Scientist: The target is L-threonylcarbamoyladenylate synthase from Actinomycetes: MSSVVDATDPGSRDVAVTAAVEAVRSGDIVVIPTDTVYGVGCDAFDAAAVGKVLTAKGRGREMPPPVLIPNVATVDGLARDVPAYARALMERFWPGPLTVVLTAQSSLMWDLGETNGTVALRVPDDEVALAVLGAVGPMAVTSANTTGAAPATTAAAAQQQLGDAVAVYVDGGAAAGGPASTIVDCTGVDPIVLRPGPITGEEVDEVAAHVRRQSAQQVSSAWPGMPAQQPAADVAPAGSAAAPGSPGSPASARPPRPGPRIAGRRRR

The starting minibinder is: MESEEERRRRRAREIVQEIAARYFEEKQDRLKTFEEVKKYLREKIRELSDEGLSEEELDLIFHRLLMALFVEGDFQQ

A model of the two together, with the target as the first chain:
Amino acid sequence: MSSVVDATDPGSRDVAVTAAVEAVRSGDIVVIPTDTVYGVGCDAFDAAAVGKVLTAKGRGREMPPPVLIPNVATVDGLARDVPAYARALMERFWPGPLTVVLTAQSSLMWDLGETNGTVALRVPDDEVALAVLGAVGPMAVTSANTTGAAPATTAAAAQQQLGDAVAVYVDGGAAAGGPASTIVDCTGVDPIVLRPGPITGEEVDEVAAHVRRQSAQQVSSAWPGMPAQQPAADVAPAGSAAAPGSPGSPASARPPRPGPRIAGRRRR
Amino acid sequence: MESEEERRRRRAREIVQEIAARYFEEKQDRLKTFEEVKKYLREKIRELSDEGLSEEELDLIFHRLLMALFVEGDFQQ
């Protein structure tokens, strides 16, 4: 009892999106296009539907699906202790092929499987996917294939693999089929690239380094009365002062050195 | 300034990163079942772990690797 609905034409896209949204709200699983491959997914807050996604793929709970979200603001409802570098990565690369692993909010009423207190999030760069996400909210979505098979790049290929397990297949045309997203573990003080993808480790490191420099600069300029150079309690967050890169340590309850600066009238 | 707990977390993340990198460089085209991958991960965790990590931390490393390797994907090339 599955259907394929056409989203390749603007005239039918709204109907196709509505069909997917209705299926998701009914506790069913759906296939939607994304900017990489077709995904099979469900309401992230519907544990029974998450079980249907895992069963359709032939996976157990030790491999929880990632969660797609409609916009970056959604992150704050799902994750906590989000590092500044992770926010910079999201701002730079979302919508797009970046997945960030973050510490999940502790009180979420969902069950994605054995997540160990984390969640993998992405804002996909696909208009159809974003329309469904905007109506439903967060969705648990993984590649639309049975385990061991190639991910589907068309709705027909997804249907051939997943059959009647899926209520609605949204046909957005052929997906590009490029590399899966870059996965960055953002649960610690520095980013770690867990899976290579379209965003390089150098790009990730560059964003993190820039954020670290901005944080050190803001702390330095917010320290009134510091001697001019002082940049003394050094602004280097990395080594001695920057711990796992930390700025702002009260390691010297006072700041480092003598002179005015720079003074000037900075904004805060 | 790094506390003992922070040091253990940093070591655990280093182990995750090292195993994930080796998997994508050497094994992703060779290991074709979840059981093969799980066995490989357990072996590598055992080889790289040191005396500072608890069984809970070792389980966390294992599950983080499974999540990282199979988020949005499978055994495809």
């Amino acid at each position: 009892m599955s259907s394929v609905v056409d989203a390749t034409d603007p005239g039918s896209r709204d109907v196709a999106v509505t069909a997917a949204v209705e299926a998701v709200r009914s506790g069913d699983i759906v296939v939607i296009p994304t900017d990489t491959v077709y995904g099979v997914g469900c309401d992230a807050f519907d544990a029974a539907a998450v079980g249907k996604v895992l069963t359709a793929k032939g996976r157990g709970r030790e491999m929880p699906p990632p969660v797609l979200i409609p916009n970056v603001a959604t992150v704050d409802g799902l994750a906590r202790d989000v590092p500044a570098y992770a926010r910079a990565l999201m701002e730079r690369f979302w919508p797009g092929p970046l997945t960030v692993v973050l510490t999940a909010q502790s009180s979420l009423m969902w069950d994605l499987g054995e997540t160990n207190g984390t969640v993998a999030l992405r804002v996909p760069d696909d208009e159809v996917a974003l329309a469904v996400l905007g109506a439903v909210g967060p969705m648990a979505v993984t590649s639309a294939n049975t385990t061991g098979a190639a991910p589907a790049t068309t709705a027909a290929a997804a249907q051939q693999q997943l059959g009647d397990a899926v209520a609605v297949y949204v046909d957005g045309g052929a997906a590009a089929g490029g590399p899966a997203s870059t996965i960055v573990d953002c649960t610690g003080v520095d980013p770690i690239v867990l899976r290579p993808g379209p965003i390089t480790g150098e790009e990730v490191d560059e964003v993190a380094a820039h954020v670290r420099r901005q944080s050190a600069q803001q702390v330095s300029s917010a320290w009134p009365g510091m001697p001019a150079q002082q940049p003394a309690a050094d602004v280097a967050p990395a080594g001695s002062a920057a711990a796992p890169g930390s700025p702002g340590s009260p390691a010297s309850a006072r700041p480092p050195r003598p002179g005015p600066r720079i003074a000037g009238r900075r904004r805060r | 300034m790094e506390s003992e707990e922070e040091r253990r977390r940093r070591r655990a993340r280093e182990i995750v990163q090292e195993i994930a990198a080796r998997y994508f460089e050497e094994k992703q085209d060779r290991l074709k079942t979840f059981e093969e991958v799980k066995k490989y991960l357990r072996e590598k965790i055992r080889e790289l772990s040191d005396e500072g990590l608890s069984e809970e931390e070792l389980d966390l490393i294992f599950h983080r690797l499974l999540m990282a390797l199979f988020v949005e994907g499978d055994f495809q090339q």

All structures and binding outcomes here are computed predictions, not measurements.

What do the binder changes Leu60Met and Leu69Ile do to affinity?

Colleague: Predicted affinity increases, and this mutant becomes the current lead. In helix 3, Met60 only grazes target Asn116, which leucine rested against, while position 69 stays at the fringe of target Arg195. Binder Phe70 gains contact with target Arg59, but neither changed residue's contacts explain the improvement.

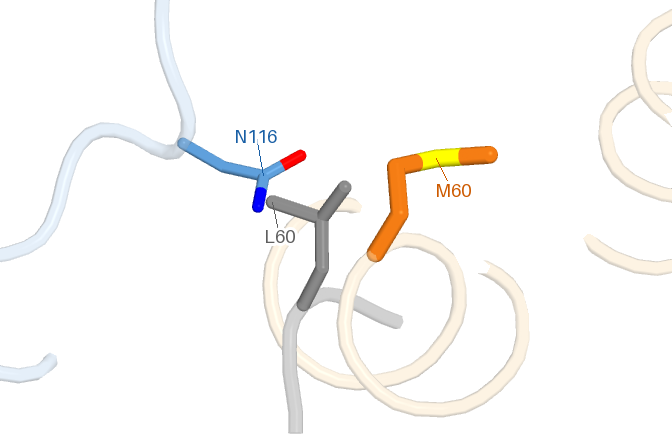
Leu60Met is shown near target Asn116, with the old side chain gray, the new orange and the target blue. Each close-up shows one of several predicted models, with close polar atoms joined by dashes; a bond that most other predictions lack is treated as absent in the text.

Scientist: Is the Glu72Gly, Asp74Pro mutant a stronger or weaker binder than the current lead?

Colleague: Much weaker, as modelled. In the binder's tail loop, Glu72 loses salt bridges to target Arg122 and Arg195 and hydrogen bonds to Thr36 and Ser181. Position 74 trades bonds to target Arg59, Asn145 and Gly148 for contact with Pro151, and the pose shifts. Removing both acids probably leaves this basic patch poorly matched.

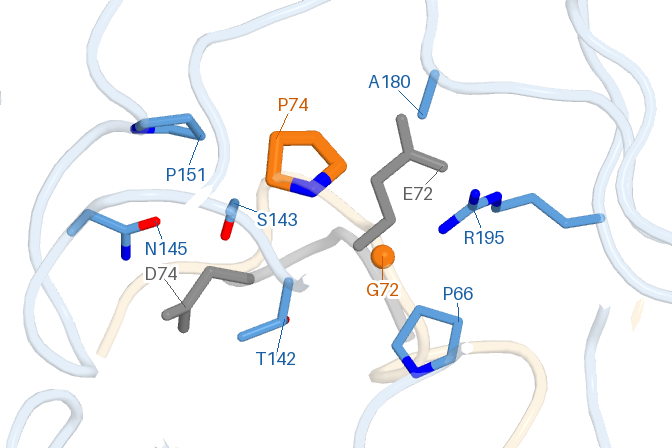
Glu72Gly and Asp74Pro appear with target Asn145, Pro151 and Arg195.

Scientist: Is complex formation favoured or disfavoured by Phe34Glu with Phe70Leu?

Colleague: Neither, by prediction. Glu34 in helix 2 adds a salt bridge to target Arg59, while Leu70 in helix 3 keeps its backbone bond to that arginine but stops packing against it. Both still touch target Met63, and the gains and losses may cancel.

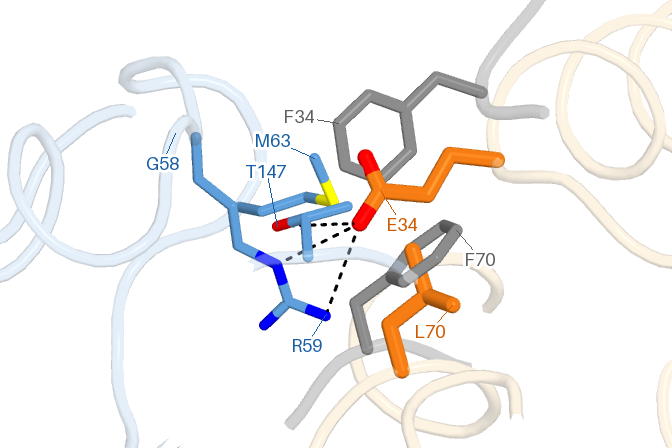
Phe34Glu and Phe70Leu are shown with target Arg59, Met63 and Thr147.

Scientist: Which way does binding move with Phe24Tyr and Asp50Gly?

Colleague: Predicted binding stays flat. Tyr24 in helix 1 still lies against target Arg195 and Pro196, though no longer Leu194, so another aromatic ring seems acceptable. Binder position 50 has no lasting target contact.

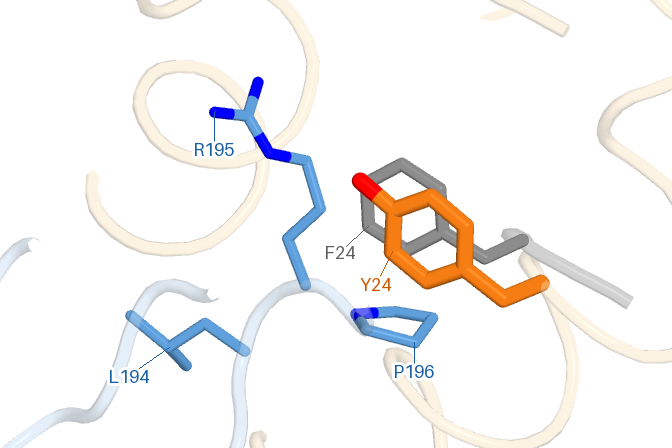
Phe24Tyr appears with target Leu194, Arg195 and Pro196.

Scientist: Do Asp50Met and Met60Ser strengthen binding?

Colleague: No, predicted binding weakens. Loop position 50 stays off the interface, and Ser60 skims target Asn116 as methionine did. Target Arg59 loses its packing with binder Phe70 and its bond to binder Gly73, but the previous mutant tolerates those losses, so the cause is unclear.

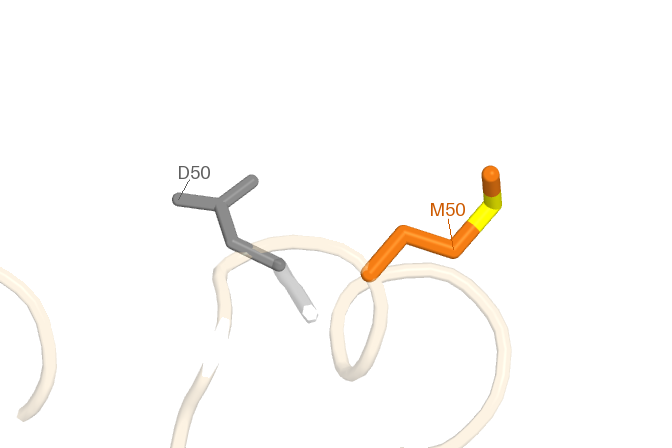
Asp50Met is shown with the old binder overlaid on the new pose and no target residue nearby.

Scientist: Do Glu72Asp and Asp74Ser improve complementarity?

Colleague: No, computed binding is about unchanged. The shorter Asp72 still reaches target Arg195 and Ser181, while Ser74 gives up the salt bridge to target Arg59 and rests on Pro151. This suggests the acid at 74 is dispensable, at least while 72 stays acidic.

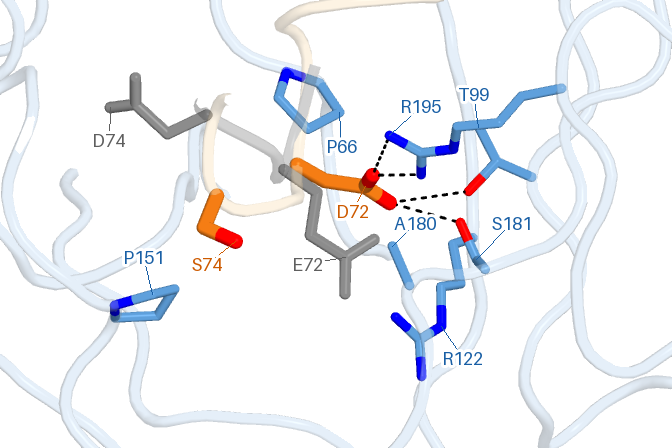
Glu72Asp and Asp74Ser appear with target Pro151, Ser181 and Arg195.

Scientist: How do Gly52Phe and Gly73Glu affect affinity?

Colleague: There is no discernible predicted effect, although the pose shifts. Of these loop residues, Phe52 finds no steady partner, while Glu73 keeps the backbone bond to target Arg59 and adds contact with Ala180. That bond apparently doesn't require glycine.

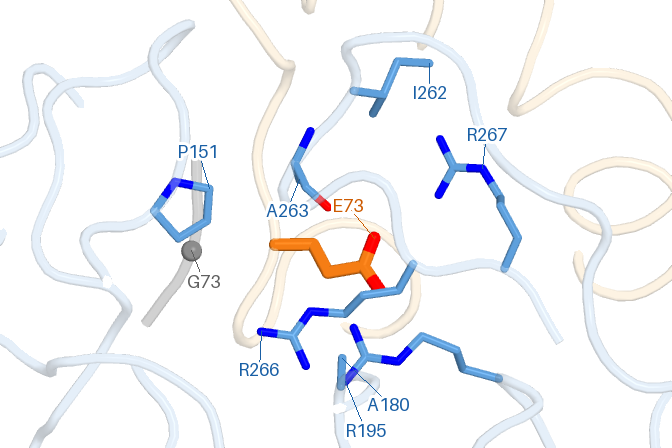
Gly73Glu is shown with target Pro151, Ala180 and Arg195.

Scientist: Is the Phe24Pro, Val71Pro mutant stronger or weaker?

Colleague: Far weaker by prediction, with no reliable bound arrangement. In the current lead, Phe24 covers target Leu194 to Pro196, and Val71 nestles against target Pro66 and Ile183 while its backbone bonds to Arg195. Proline could disrupt helix 1, constrain the tail loop, or both.

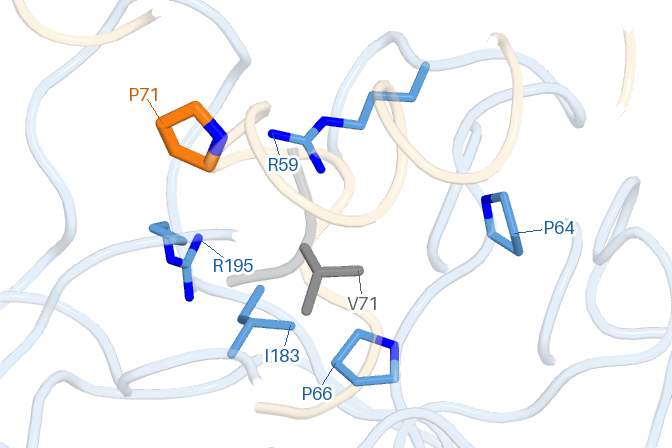
Val71Pro is overlaid on the earlier pose beside target Pro66, Ile183 and Arg195.

Scientist: Do Arg22Glu and Val71Glu favour or disfavour the complex?

Colleague: They are predicted to disfavour it. Position 22 in helix 1 has no steady target contact. Glu71 leaves target Ile183 and hydrogen-bonds to Thr142, the pose shifts, and binder Asp59 ends up near target Glu114. Lost hydrophobic contact or charge repulsion could contribute, but neither change is isolated.

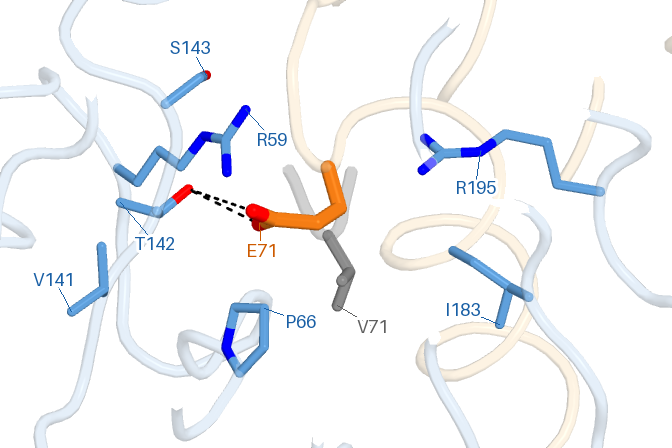
Val71Glu appears with target Pro66, Thr142 and Ile183.

Scientist: Where does binding go with Glu14Tyr and Phe70Leu?

Colleague: Sharply downward, as modelled. Tyr14 in helix 1 doesn't engage the target, and Leu70 again stops packing against target Arg59. Binder Arg13 loses its salt bridge to target Asp185 and bonds to the backbones of Asp185 and Asp190. Since Leu70 is tolerated alongside Glu34, the disturbance at Arg13 may matter more.

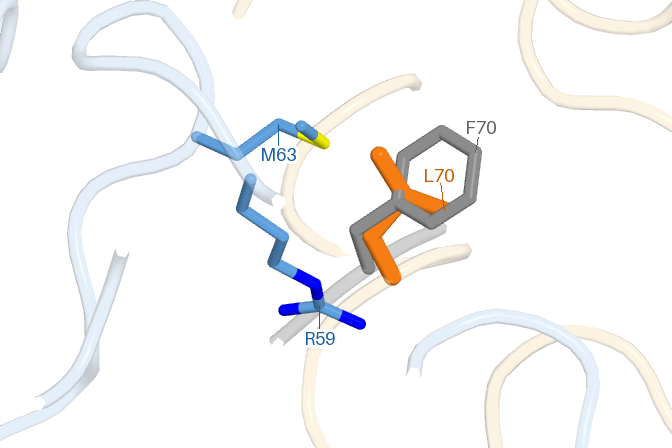
Phe70Leu is shown with target Arg59 and Met63.

Scientist: Does Gln17Ile with Phe24Ser strengthen binding?

Colleague: No, predicted binding gets much weaker. Ile17 scarcely reaches target Ile192, where glutamine packed, and little Ser24 loses all the ring's contacts. The pose shifts and binder Arg13 loses its bonds to target Asp185, suggesting that helix 1 has lost its footing.

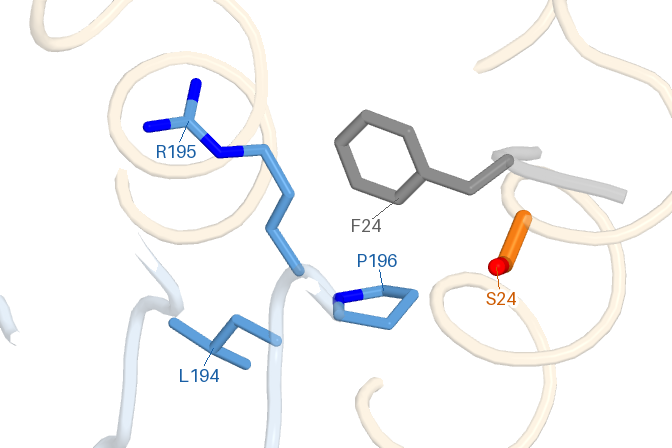
Phe24Ser appears with target Leu194, Arg195 and Pro196.

Scientist: Do Arg7Tyr and Glu72Leu improve the fit?

Colleague: No, modelled binding worsens greatly. Position 7 in helix 1 has no steady partner. Leu72 settles against target Ile183 in a shifted pose, unable to pair with Arg122 or Arg195, and binder Arg13 again parts from target Asp185. The lost negative charge is a plausible cause.

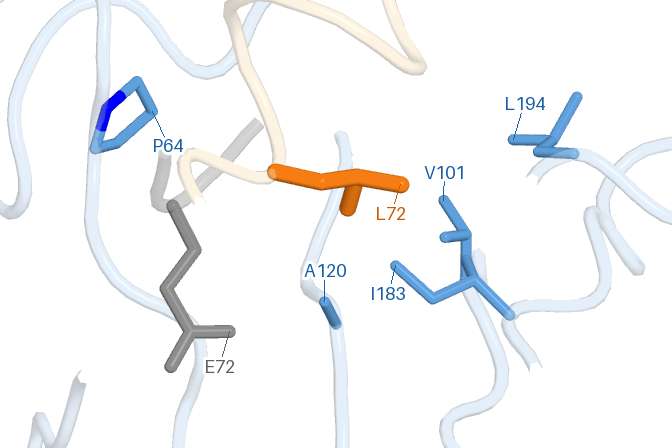
Glu72Leu is shown near target Val101 and Ile183, with the old binder overlaid on the new pose.

Scientist: What effect do Glu72Asp and Gln77Val have on affinity?

Colleague: Essentially none is predicted. Despite a shifted pose, Asp72 holds target Arg122, Arg195 and Ser181, so charge seems to matter more than length. At the binder's tip, Val77 loses only a glancing contact with target Ala149.

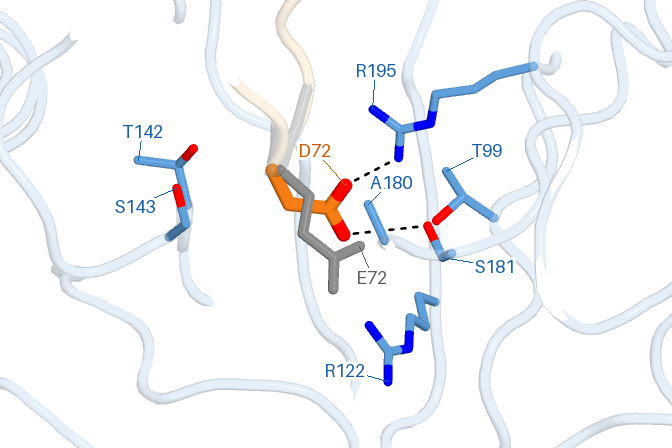
Glu72Asp appears with target Arg122, Ser181 and Arg195.

Scientist: Is the Arg7Val, Leu53Ile mutant stronger or weaker?

Colleague: Neither; it is predicted to be about on par with the current lead. Helix position 7 and loop position 53 make no lasting target contact before or after.

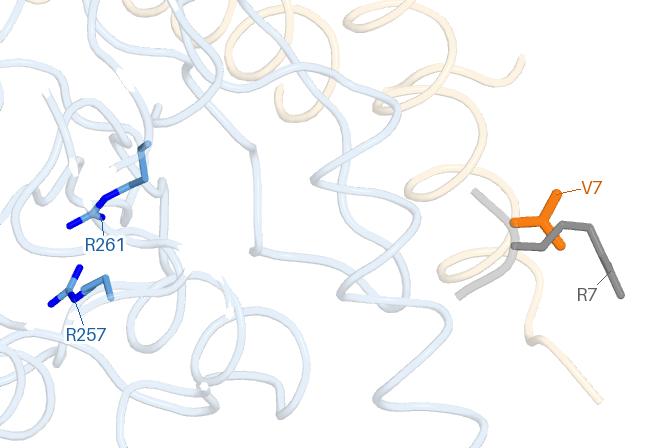
Arg7Val is shown with target Arg257 and Arg261.

Scientist: Is complex formation favoured or disfavoured by Val16Leu with Phe24Trp?

Colleague: Favoured, by prediction, and this mutant becomes the current lead. The longer Leu16 presses against target Leu194, which valine only brushed. Trp24 stays against target Arg195 and Pro196 and hydrogen-bonds to the Leu194 backbone, which phenylalanine's ring cannot do. Either change, or both, may seat helix 1 better along this target strand.

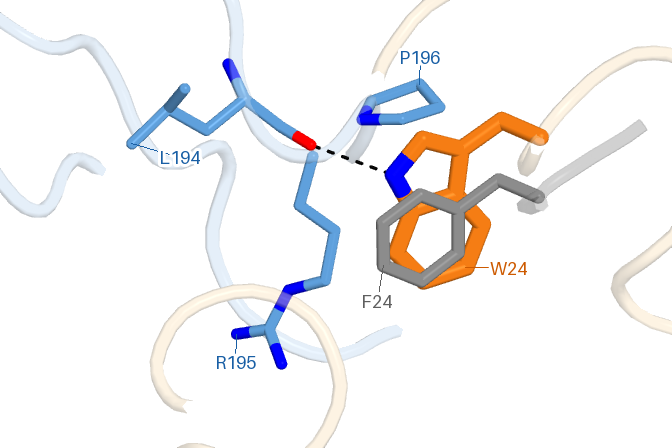
Phe24Trp appears with target Leu194, Arg195 and Pro196.

Scientist: Which way does binding move with Tyr23Phe and Val71Glu?

Colleague: It stays level in the prediction. Position 23 in helix 1 remains off the interface. Glu71 again trades target Ile183 for a hydrogen bond to Thr142, while binder Met67 takes up contact with Ile183. Glutamate's effect here may therefore depend on the surrounding sequence.

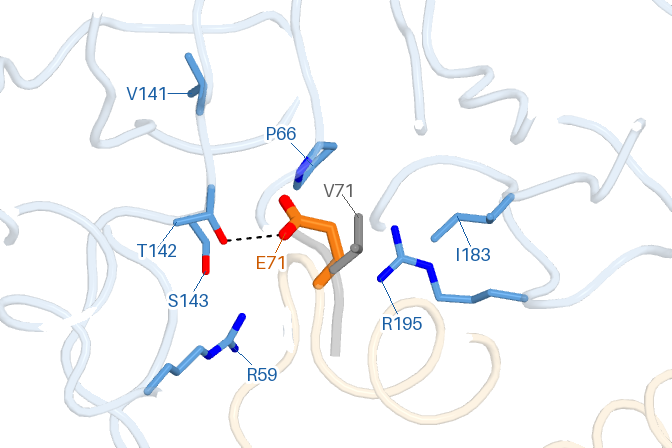
Val71Glu is shown with target Pro66, Thr142 and Ile183.

Scientist: Do Val71Glu and Glu72Gly strengthen binding?

Colleague: No, predicted binding stays about the same. Gly72 loses the salt bridges to target Arg122 and Arg195, while Glu71 bonds to target Thr142. Glu71 may preserve useful negative charge nearby, though it doesn't take over those bridges, or the revised helix 1 may cushion the loss.

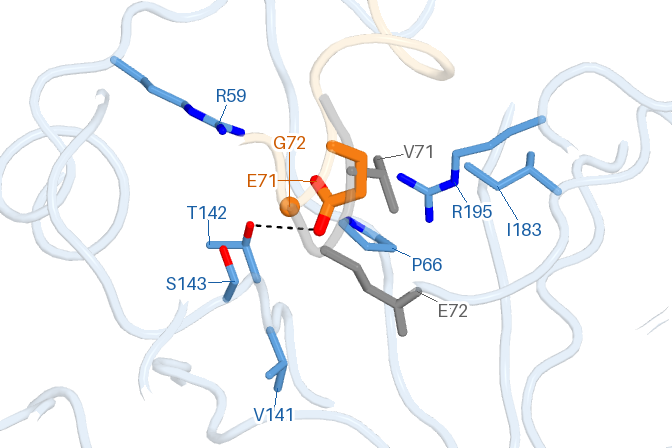
Val71Glu and Glu72Gly appear with target Thr142, Ile183 and Arg195.

Scientist: Which design comes out best overall?

Colleague: The one carrying Val16Leu, Phe24Trp, Leu60Met and Leu69Ile, predicted to bind far better than the start: MESEEERRRRRAREILQEIAARYWEEKQDRLKTFEEVKKYLREKIRELSDEGLSEEELDMIFHRLLMAIFVEGDFQQ

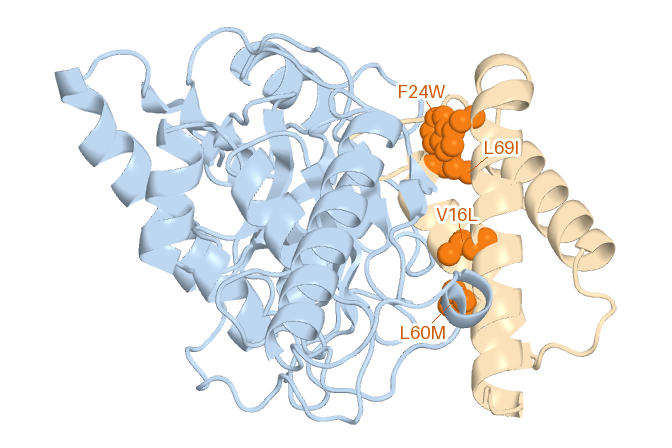
The final complex shows the target in pale blue, the binder in pale orange and the changed side chains as orange spheres.

Scientist: What does this target want from a binder?

Colleague: The predictions favour helix 1 lying along target Ile192 to Pro196, with leucine at binder position 16, glutamine at 17 and an aromatic at 24, tryptophan in the best design. Binder Arg13 and Arg64 pair with target Asp185.

They also favour hydrophobic contact from binder Phe34 and Phe70 to target Met63, and from binder Val71 to target Pro66 and Ile183. Glutamate or aspartate at binder position 72 suits target Arg122 and Arg195, while binder positions 73 and 74 look more forgiving.

Because the changes come in pairs, the warnings are inferences: avoid serine at 24, prolines at 24 and 71, anything that dislodges Arg13, and leaving both 71 and 72 without an acid.